Client: Which surface of the target, a BrnT family toxin from bacteria, does this nanobody cover? The starting sequences are these.
Target: MAASFDWNPDKNRQLAEERGVTFERVVSSIERGGIVDVLEHPDQERCPGQMIYVVDIGQYLHLVPFVTTPDGTRFLKTIIPSRKAMRDYRRRP
Starting nanobody: EVQLVESGGGLVQAGESLRLSCAASGSLSRIIAIGWYRQPPGKQREGVAAITPSGTPIYAESVKGRFAISKANAKNTVYLQMNSLRPEDTAVYYCKVQIALRDYWGQGTQVTVSS

Backbone model:
């Protein structure tokens, strides 16, 4: 079964106003095959089970932290452009 | 496509142990978690335990200290060791694999704990 996505609408509006990016655009990229990786949150002691999509949006990689609700919905928390992800996943030899 | 094969269920007496296993195969890249859910008779399905790719376990409060989840990365197999079983643990137990864009469920295995 394909994943469902949800988010805080106030956060989505804030991201749109401050950064020009929305969770709808994230979902569109994910559904078009724009996931580069799925990572665990680095501090599993404080954030057990929290995961991060690495997503290509406009040819730049973003980290999208999320949790999964009991029904399988991925609740997206924010959208962070990542220079480190660009180095790690778009590095040239 | 992901296939899940569950095993290890059965009928036991209270205080005894069972070990469930879930072997996952197919397209297993980008795993978020593998875990166990259960559906007691006449009740909604509830989470029991899950494990992340790095091996971090997560437990429901009702099973902490009695159940232990583990995995063998080379086999993509997840085990649920269920100790000190109680009649309230009676349920159909389901394996679930979360992958980046999809969830996959096993068919379930019955665990019955009698007094």
């Amino acid at each position: 079964m394909a994943a469902s996505f949800d988010w805080n609408p106030d956060k989505n509006r804030q991201l749109a106003e401050e950064r020009g990016v929305t969770f709808e655009r994230v979902v569109s990229s994910i559904e078009r095959g724009g996931i580069v990786d799925v990572l665990e949150h680095p501090d599993q002691e404080r954030c057990p089970g929290q995961m991060i999509y690495v997503v290509d949006i406009g040819q730049y990689l973003h980290l999208v932290p999320f949790v999964t609700t009991p029904d399988g919905t991925r609740f997206l928390k924010t959208i962070i452009p990542s220079r480190k992800a660009m180095r790690d996943y778009r590095r040239r030899p | 496509e992901v296939q899940l094969v569950e095993s290890g269920g059965g009928l036991v007496q209270a205080g005894e142990s069972l070990r469930l296993s879930c072997a996952a195969s197919g397209s297993l890249s980008r795993i978020i978690a593998i875990g166990w859910y259960r559906q007691p008779p006449g009740k909604q399905r509830e989470g029991v335990a899950a494990i992340t790719p790095s091996g971090t376990p997560i437990y429901a409060e009702s099973v902490k200290g009695r159940f232990a989840i583990s995995k063998a990365n080379a086999k993509n197999t997840v085990y649920l060791q269920m100790n000190s079983l109680r009649p309230e643990d009676t349920a159909v137990y389901y394996c679930k694999v979360q992958i980046a864009l999809r969830d996959y469920w096993g068919q379930g295995t019955q665990v019955t704990v009698s007094s």

Consultant: It covers a mixed patch. The target's Met51, Tyr53 and Phe66 offer greasy, partly aromatic surface, Glu40 brings negative charge and Arg74 positive charge. The N-terminal loop, from Met1 to Ala3, lies at one edge. The binder reaches all this with its three CDR loops: CDR1 around Ile32, CDR2 from Thr52 to Ile58, and CDR3 from Gln98 to Asp103. Numbers simply count along each chain, not by an antibody scheme. Every structure and every outcome we discuss is a model's prediction; none is a laboratory result.

Client: Round one is I58A, in CDR2. The binder's Ile58 packs against the target's Pro48. True or false: the variant outperforms the current lead?

Consultant: False; it is predicted to underperform, so the starting design stays the lead. The model finds no dependable placement for Ala58. Probably the small alanine leaves too little hydrophobic surface to cover Pro48.

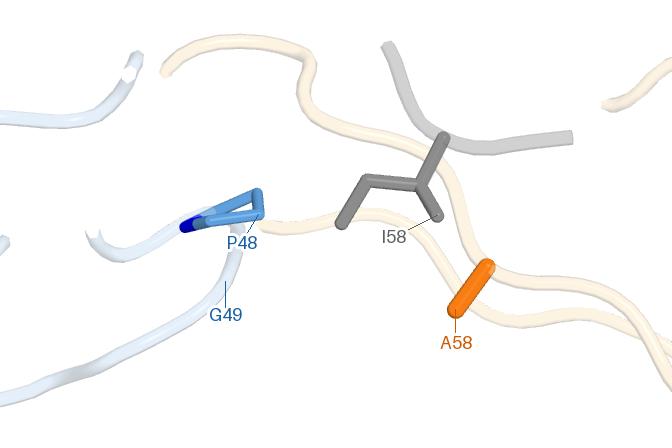
Close-up of I58A, with the old side chain in gray, the new one in orange and the target's Pro48 and Gly49 in blue. These views use one predicted model apiece and draw its polar contacts as dashes; a bond that most other predictions lack is treated as absent in the text.

Client: Round two pairs T52K in CDR2 with R102V in CDR3. Thr52 hydrogen-bonds to the target's Glu40 and packs against it, while Arg102 lies against Met1. What consequence do they have for binding?

Consultant: Binding is predicted to become weaker, and the lead is unchanged. Neither new side chain gets a trustworthy position. Lysine's positive charge should in principle suit Glu40, so the contacts don't explain the loss, and the pair can't be separated.

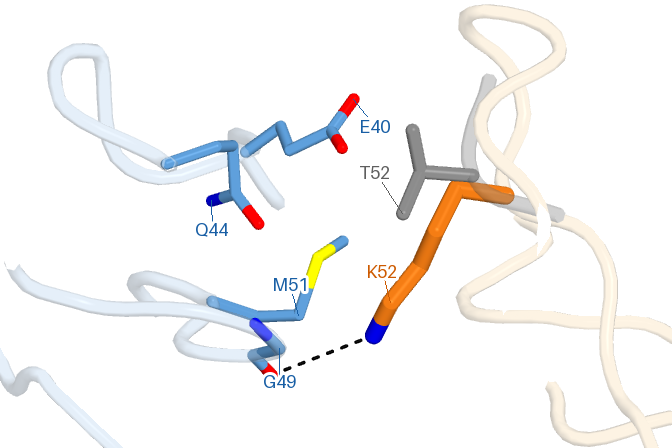
Close-up of T52K, with the target's Glu40, Gln44, Gly49 and Met51.

Client: Round three is I99V in CDR3. Ile99 reaches the target's Arg74 through a backbone hydrogen bond. How does the replacement alter the interaction?

Consultant: It leaves the predicted interaction about the same, and the lead stays as it is. Val99 keeps the backbone hydrogen bond to Arg74, although Arg30, Thr52 and Ile58 each lose some packing elsewhere. The likely reason is that valine is only slightly smaller, and equally hydrophobic.

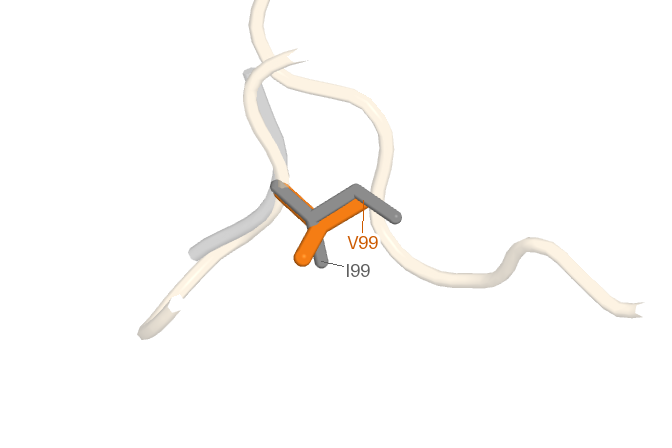
Close-up of I99V, where no target residue is close enough to be drawn.

Client: Round four joins S54G in CDR2 to Q98H in CDR3. Ser54 hydrogen-bonds to the target's Glu40 through both backbone and side chain; Gln98 hydrogen-bonds to Thr68 and packs on it. True or false: this outperforms the current lead?

Consultant: False; the two are predicted to come out roughly level, and the lead is kept. Gly54 retains the backbone hydrogen bond to Glu40, and His98 still packs on Thr68 but without its hydrogen bond. The surviving contacts may be enough to hold the design level.

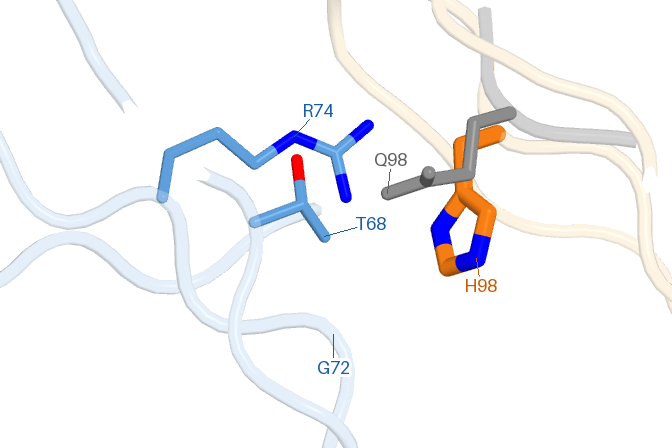
Close-up of Q98H, with the target's Thr68, Gly72 and Arg74.

Client: Round five is L101N, in CDR3. Leu101 forms a backbone-to-backbone hydrogen bond with the target's Ala3 and packs on Ile30 and Ile35. What consequence does the replacement have?

Consultant: Binding is predicted to become stronger, so Asn101 is carried forward in a new lead. Asn101 keeps all of those contacts. Elsewhere, Thr56 now packs on Pro48, while Ile58 leaves it and Gln98 loses its hydrogen bond to Thr68. The contacts don't account for the gain.

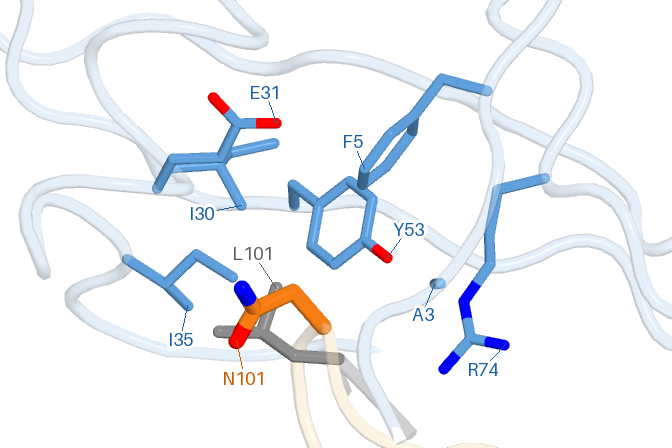
Close-up of L101N, with the target's Ala3, Phe5, Ile30, Glu31, Ile35, Tyr53 and Arg74.

Client: Round six puts N101I beside R102L, both in CDR3. Asn101 has the contacts just described, and Arg102 packs on the target's Met1. How do they alter the interaction?

Consultant: The interaction is predicted to be diminished, so Asn101 and Arg102 remain. Ile101 keeps the backbone pairing with Ala3 but shifts its packing to Phe5, Ile30 and Tyr53. Leu102 touches Ala2 instead of Met1. Added hydrophobic contact evidently isn't sufficient here, though the pair hides which change costs more.

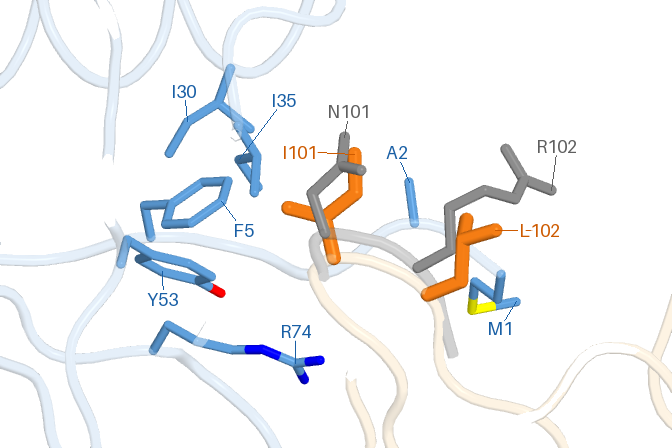
Close-up of N101I and R102L, with the target's Met1, Ala2, Phe5, Ile30, Ile35, Tyr53 and Arg74.

Client: Round seven combines P53V in CDR2 with D103N in CDR3. Pro53 packs on the target's Glu40. Asp103 makes a salt bridge with Arg74 and a backbone-to-backbone hydrogen bond with Met1. True or false: the variant outperforms the current lead?

Consultant: False; it is predicted to fall far short, and the lead holds. Neither replacement has a reliable modelled position. Asparagine is close to aspartate in size but carries no charge, so losing the salt bridge is a plausible cause. P53V may contribute too.

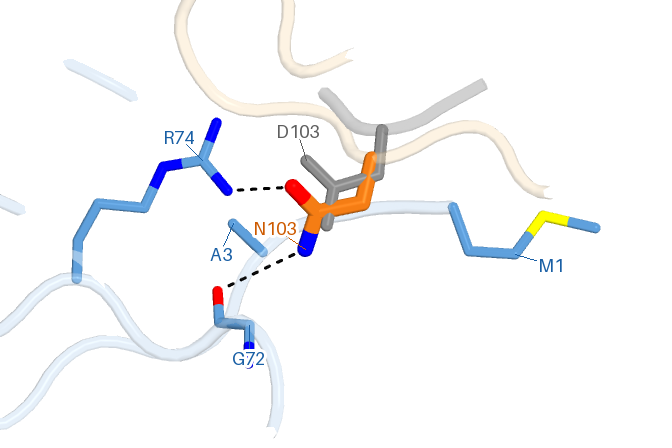
Close-up of D103N, with the target's Met1, Ala3, Gly72 and Arg74.

Client: Round eight is R30Q in CDR1 with N101F in CDR3. Arg30's side chain hydrogen-bonds to the backbone of the target's Ile35 and packs on Val38; Asn101 pairs with Ala3 and packs on Ile30 and Ile35. What consequence do they have?

Consultant: Binding is predicted to weaken, and neither is carried forward. Gln30 still packs on Val38 but loses the hydrogen bond to Ile35. Phe101 keeps Ala3 and Ile30 but drops Ile35. The shorter, uncharged glutamine may reach less well, but the pair leaves the blame open.

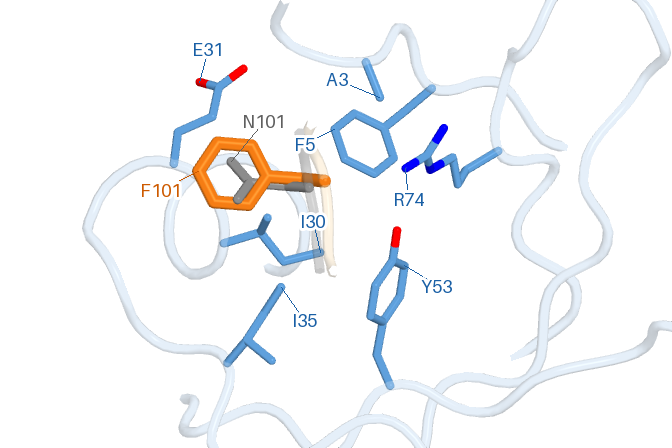
Close-up of N101F, with the target's Ala3, Phe5, Ile30, Glu31, Ile35, Tyr53 and Arg74.

Client: Round nine is D103V on its own. Asp103 still has its salt bridge to the target's Arg74 and its backbone bond to Met1. How does valine alter the interaction?

Consultant: The interaction is predicted to be greatly diminished, so Asp103 stays. The model gives Val103 no settled place. Here nothing else changes, and the natural inference is that an uncharged side chain cannot answer Arg74's positive charge.

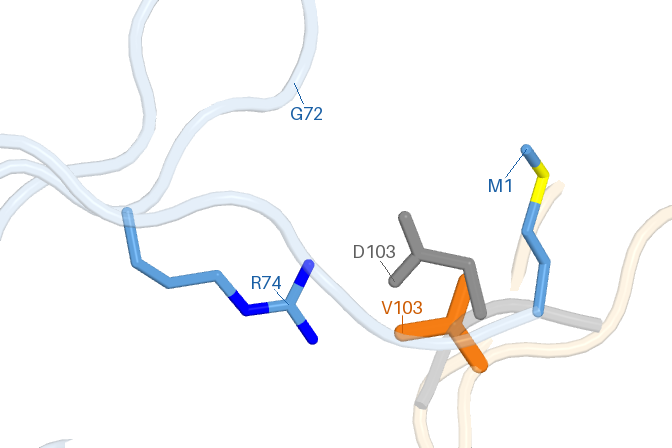
Close-up of D103V, with the variant laid onto the earlier design's pose and the target's Met1, Gly72 and Arg74 drawn.

Client: Round ten brings I31S in CDR1 and R102G in CDR3. Ile31 only grazes the target's Met51, and Arg102 packs on Met1. True or false: this outperforms the current lead?

Consultant: False; it is predicted to underperform, and the lead is unchanged. Ser31 has no lasting contact with the target. Gly102 gains a backbone hydrogen bond to Arg74 but gives up Met1, as expected of a residue without a side chain. Arg30 also loses its contacts with Ile35 and Val38.

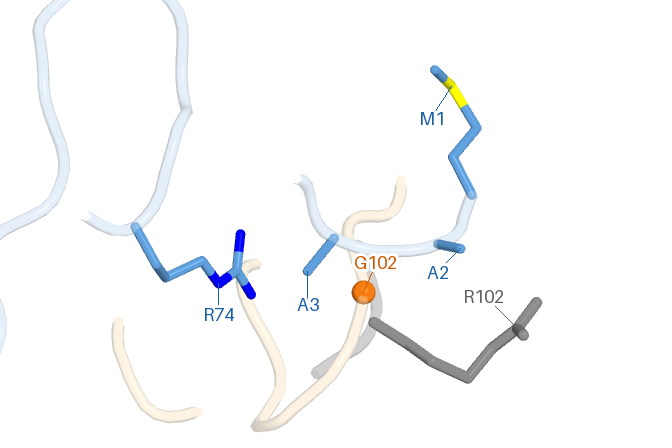
Close-up of R102G, with the target's Met1, Ala2, Ala3 and Arg74.

Client: Round eleven is I32R in CDR1 with D103Q in CDR3. Ile32 packs on the target's Met51 and Phe66, and Asp103 bridges to Arg74. What consequence do they have?

Consultant: Binding is predicted to become much weaker, so both original residues stay. Neither new side chain is placed with any confidence. A charged arginine probably sits poorly against greasy Met51 and Phe66, and glutamine lacks the charge for Arg74; their shares can't be told apart.

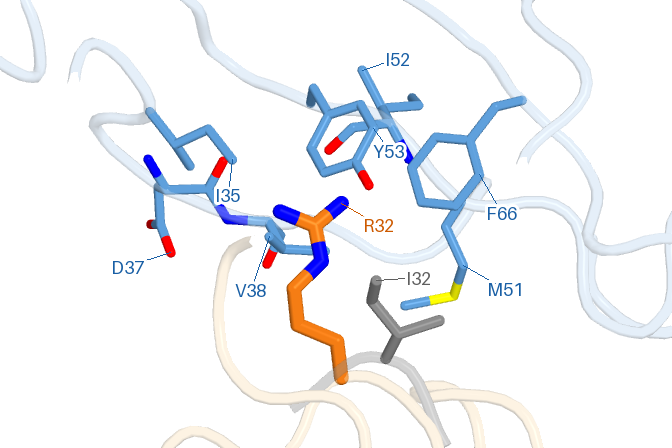
Close-up of I32R, with the variant laid onto the earlier design's pose and the target's Ile35, Asp37, Val38, Met51, Ile52, Tyr53 and Phe66 drawn.

Client: Round twelve pairs R30K in CDR1 with R102W in CDR3. Arg30 hydrogen-bonds to the backbone of the target's Ile35 and packs on Val38; Arg102 packs on Met1. How do they alter the interaction?

Consultant: The interaction is predicted to be enhanced, and both Lys30 and Trp102 join the lead. Lys30 keeps the old contacts and adds packing on Asp37. Trp102 covers Met1 and Ala2 and gains a backbone hydrogen bond to Arg74. Tryptophan's large aromatic surface may help, but the credit belongs to the pair.

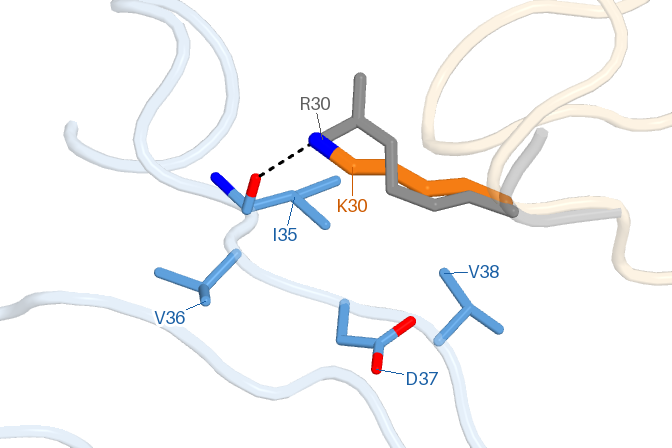
Close-up of R30K, with the target's Ile35, Val36, Asp37 and Val38.

Client: Round thirteen is I32W, in CDR1. Ile32 now packs on the target's Met51, Tyr53 and Phe66. True or false: the variant outperforms the current lead?

Consultant: False; it is predicted to do far worse, so Ile32 remains. Trp32 holds Met51 but exchanges Tyr53 and Phe66 for Val38. Lys30 forms a salt bridge with Asp37 yet loses its bond to Ile35. Tryptophan is probably too bulky for this spot.

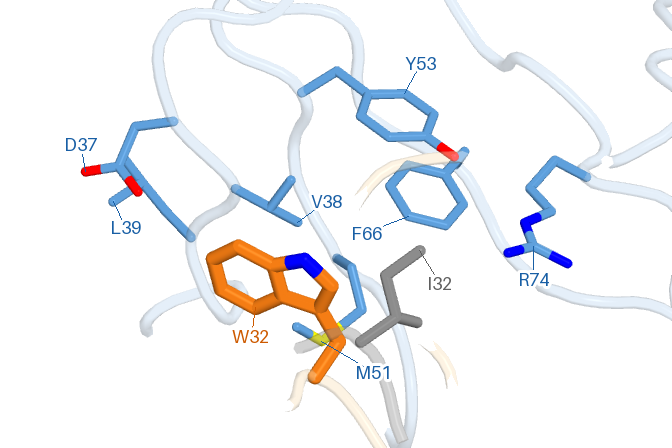
Close-up of I32W, with the target's Asp37, Val38, Leu39, Met51, Tyr53, Phe66 and Arg74.

Client: Round fourteen is T52W in CDR2 plus A100L in CDR3. Thr52 hydrogen-bonds to the target's Glu40, and Ala100 makes backbone hydrogen bonds to Tyr53 and Arg74. What consequence do they have?

Consultant: Binding is predicted to become much weaker, and neither is kept. Trp52 packs on Gly49 and Met51 but abandons Glu40, perhaps because its bulky, mostly nonpolar side chain suits that charge badly. Leu100 keeps both backbone bonds and adds Ile35. The two effects can't be separated.

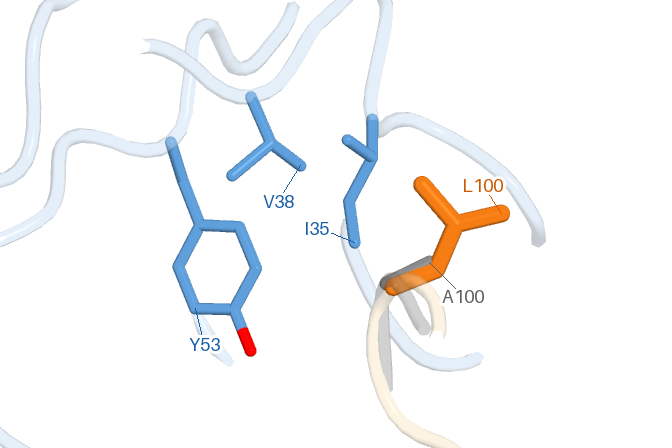
Close-up of A100L, with the target's Ile35, Val38 and Tyr53.

Client: Round fifteen sets S54D in CDR2 beside D103N in CDR3. Ser54 hydrogen-bonds to the target's Glu40 through backbone and side chain, and Asp103 keeps its bridge to Arg74. How do they alter the interaction?

Consultant: The interaction is predicted to be greatly diminished, and the lead stands. Neither residue has a dependable modelled contact. Asp54 would put negative charge near negative Glu40, while Asn103 removes the charge facing Arg74; either could hurt.

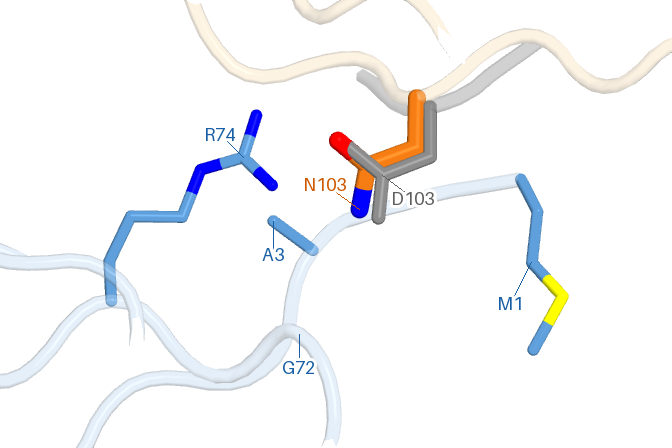
Close-up of D103N, with the variant laid onto the earlier design's pose and the target's Met1, Ala3, Gly72 and Arg74 drawn.

Client: Round sixteen is I31L in CDR1 with S54G in CDR2. Ile31 makes only slight contact with the target's Val38 and Met51; Ser54 has its two kinds of hydrogen bond to Glu40. True or false: this outperforms the current lead?

Consultant: True; it is predicted to outperform it, so Leu31 and Gly54 are carried forward. Leu31 touches the target as lightly as before, and Gly54 keeps only the backbone bond to Glu40. Thr52 regains packing on Glu40, and Gln98 its hydrogen bond to Thr68. The contacts don't show which replacement matters.

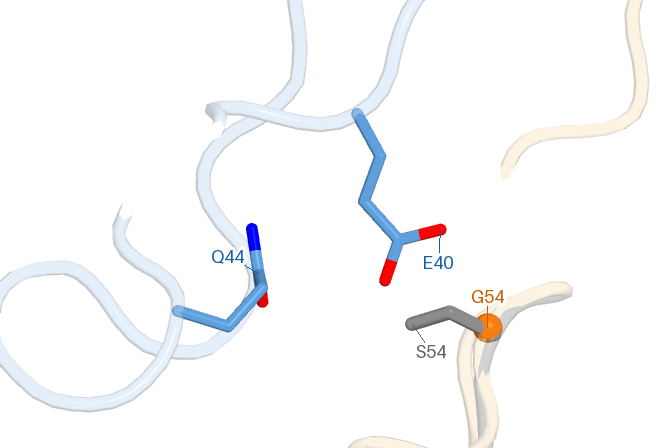
Close-up of S54G, with the target's Glu40 and Gln44.

Client: Which design is the overall best, then, and what does this target want from a binder?

Consultant: The best is the lead from round sixteen, predicted to be far better than the start. It carries R30K, I31L, S54G, L101N and R102W.
Final nanobody: EVQLVESGGGLVQAGESLRLSCAASGSLSKLIAIGWYRQPPGKQREGVAAITPGGTPIYAESVKGRFAISKANAKNTVYLQMNSLRPEDTAVYYCKVQIANWDYWGQGTQVTVSS

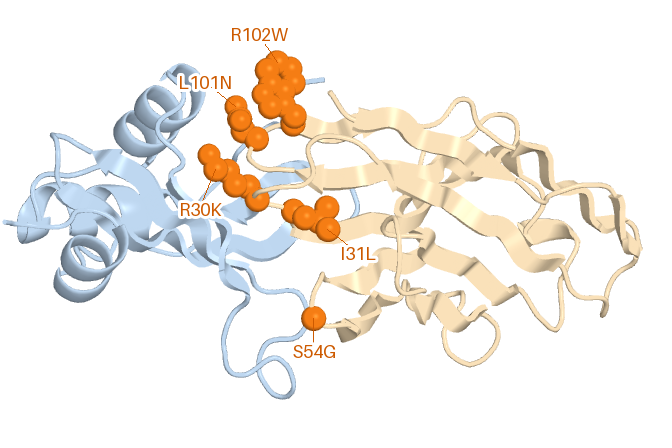
The whole final complex, with the target in pale blue, the binder in pale orange and the side chains that differ from the start as orange spheres.

Consultant: The predictions favor, above all, a negative charge at binder position 103, facing the target's Arg74. Every uncharged replacement there falls far behind, and valine does so alone. Position 32 wants a mid-sized hydrophobic residue against Tyr53 and Phe66: tryptophan alone does badly, as does arginine in a pair. Position 58 also favors isoleucine over small alanine.

At 101, asparagine beats leucine on its own; isoleucine and phenylalanine fare worse, but only in pairs. At 102, tryptophan over Met1 and Ala2 looks promising, though it arrives with Lys30, while valine, leucine and glycine all appear in weaker pairs. A long, positively charged residue at 30 keeps the bond to Ile35's backbone; glutamine loses it.

Around Glu40, the predictions favor threonine at 52 and a small residue at 54, where glycine is tolerated. Added negative charge at 54 or bulk at 52 is best avoided, although both were seen only in pairs. Position 99 accepts valine without a clear change.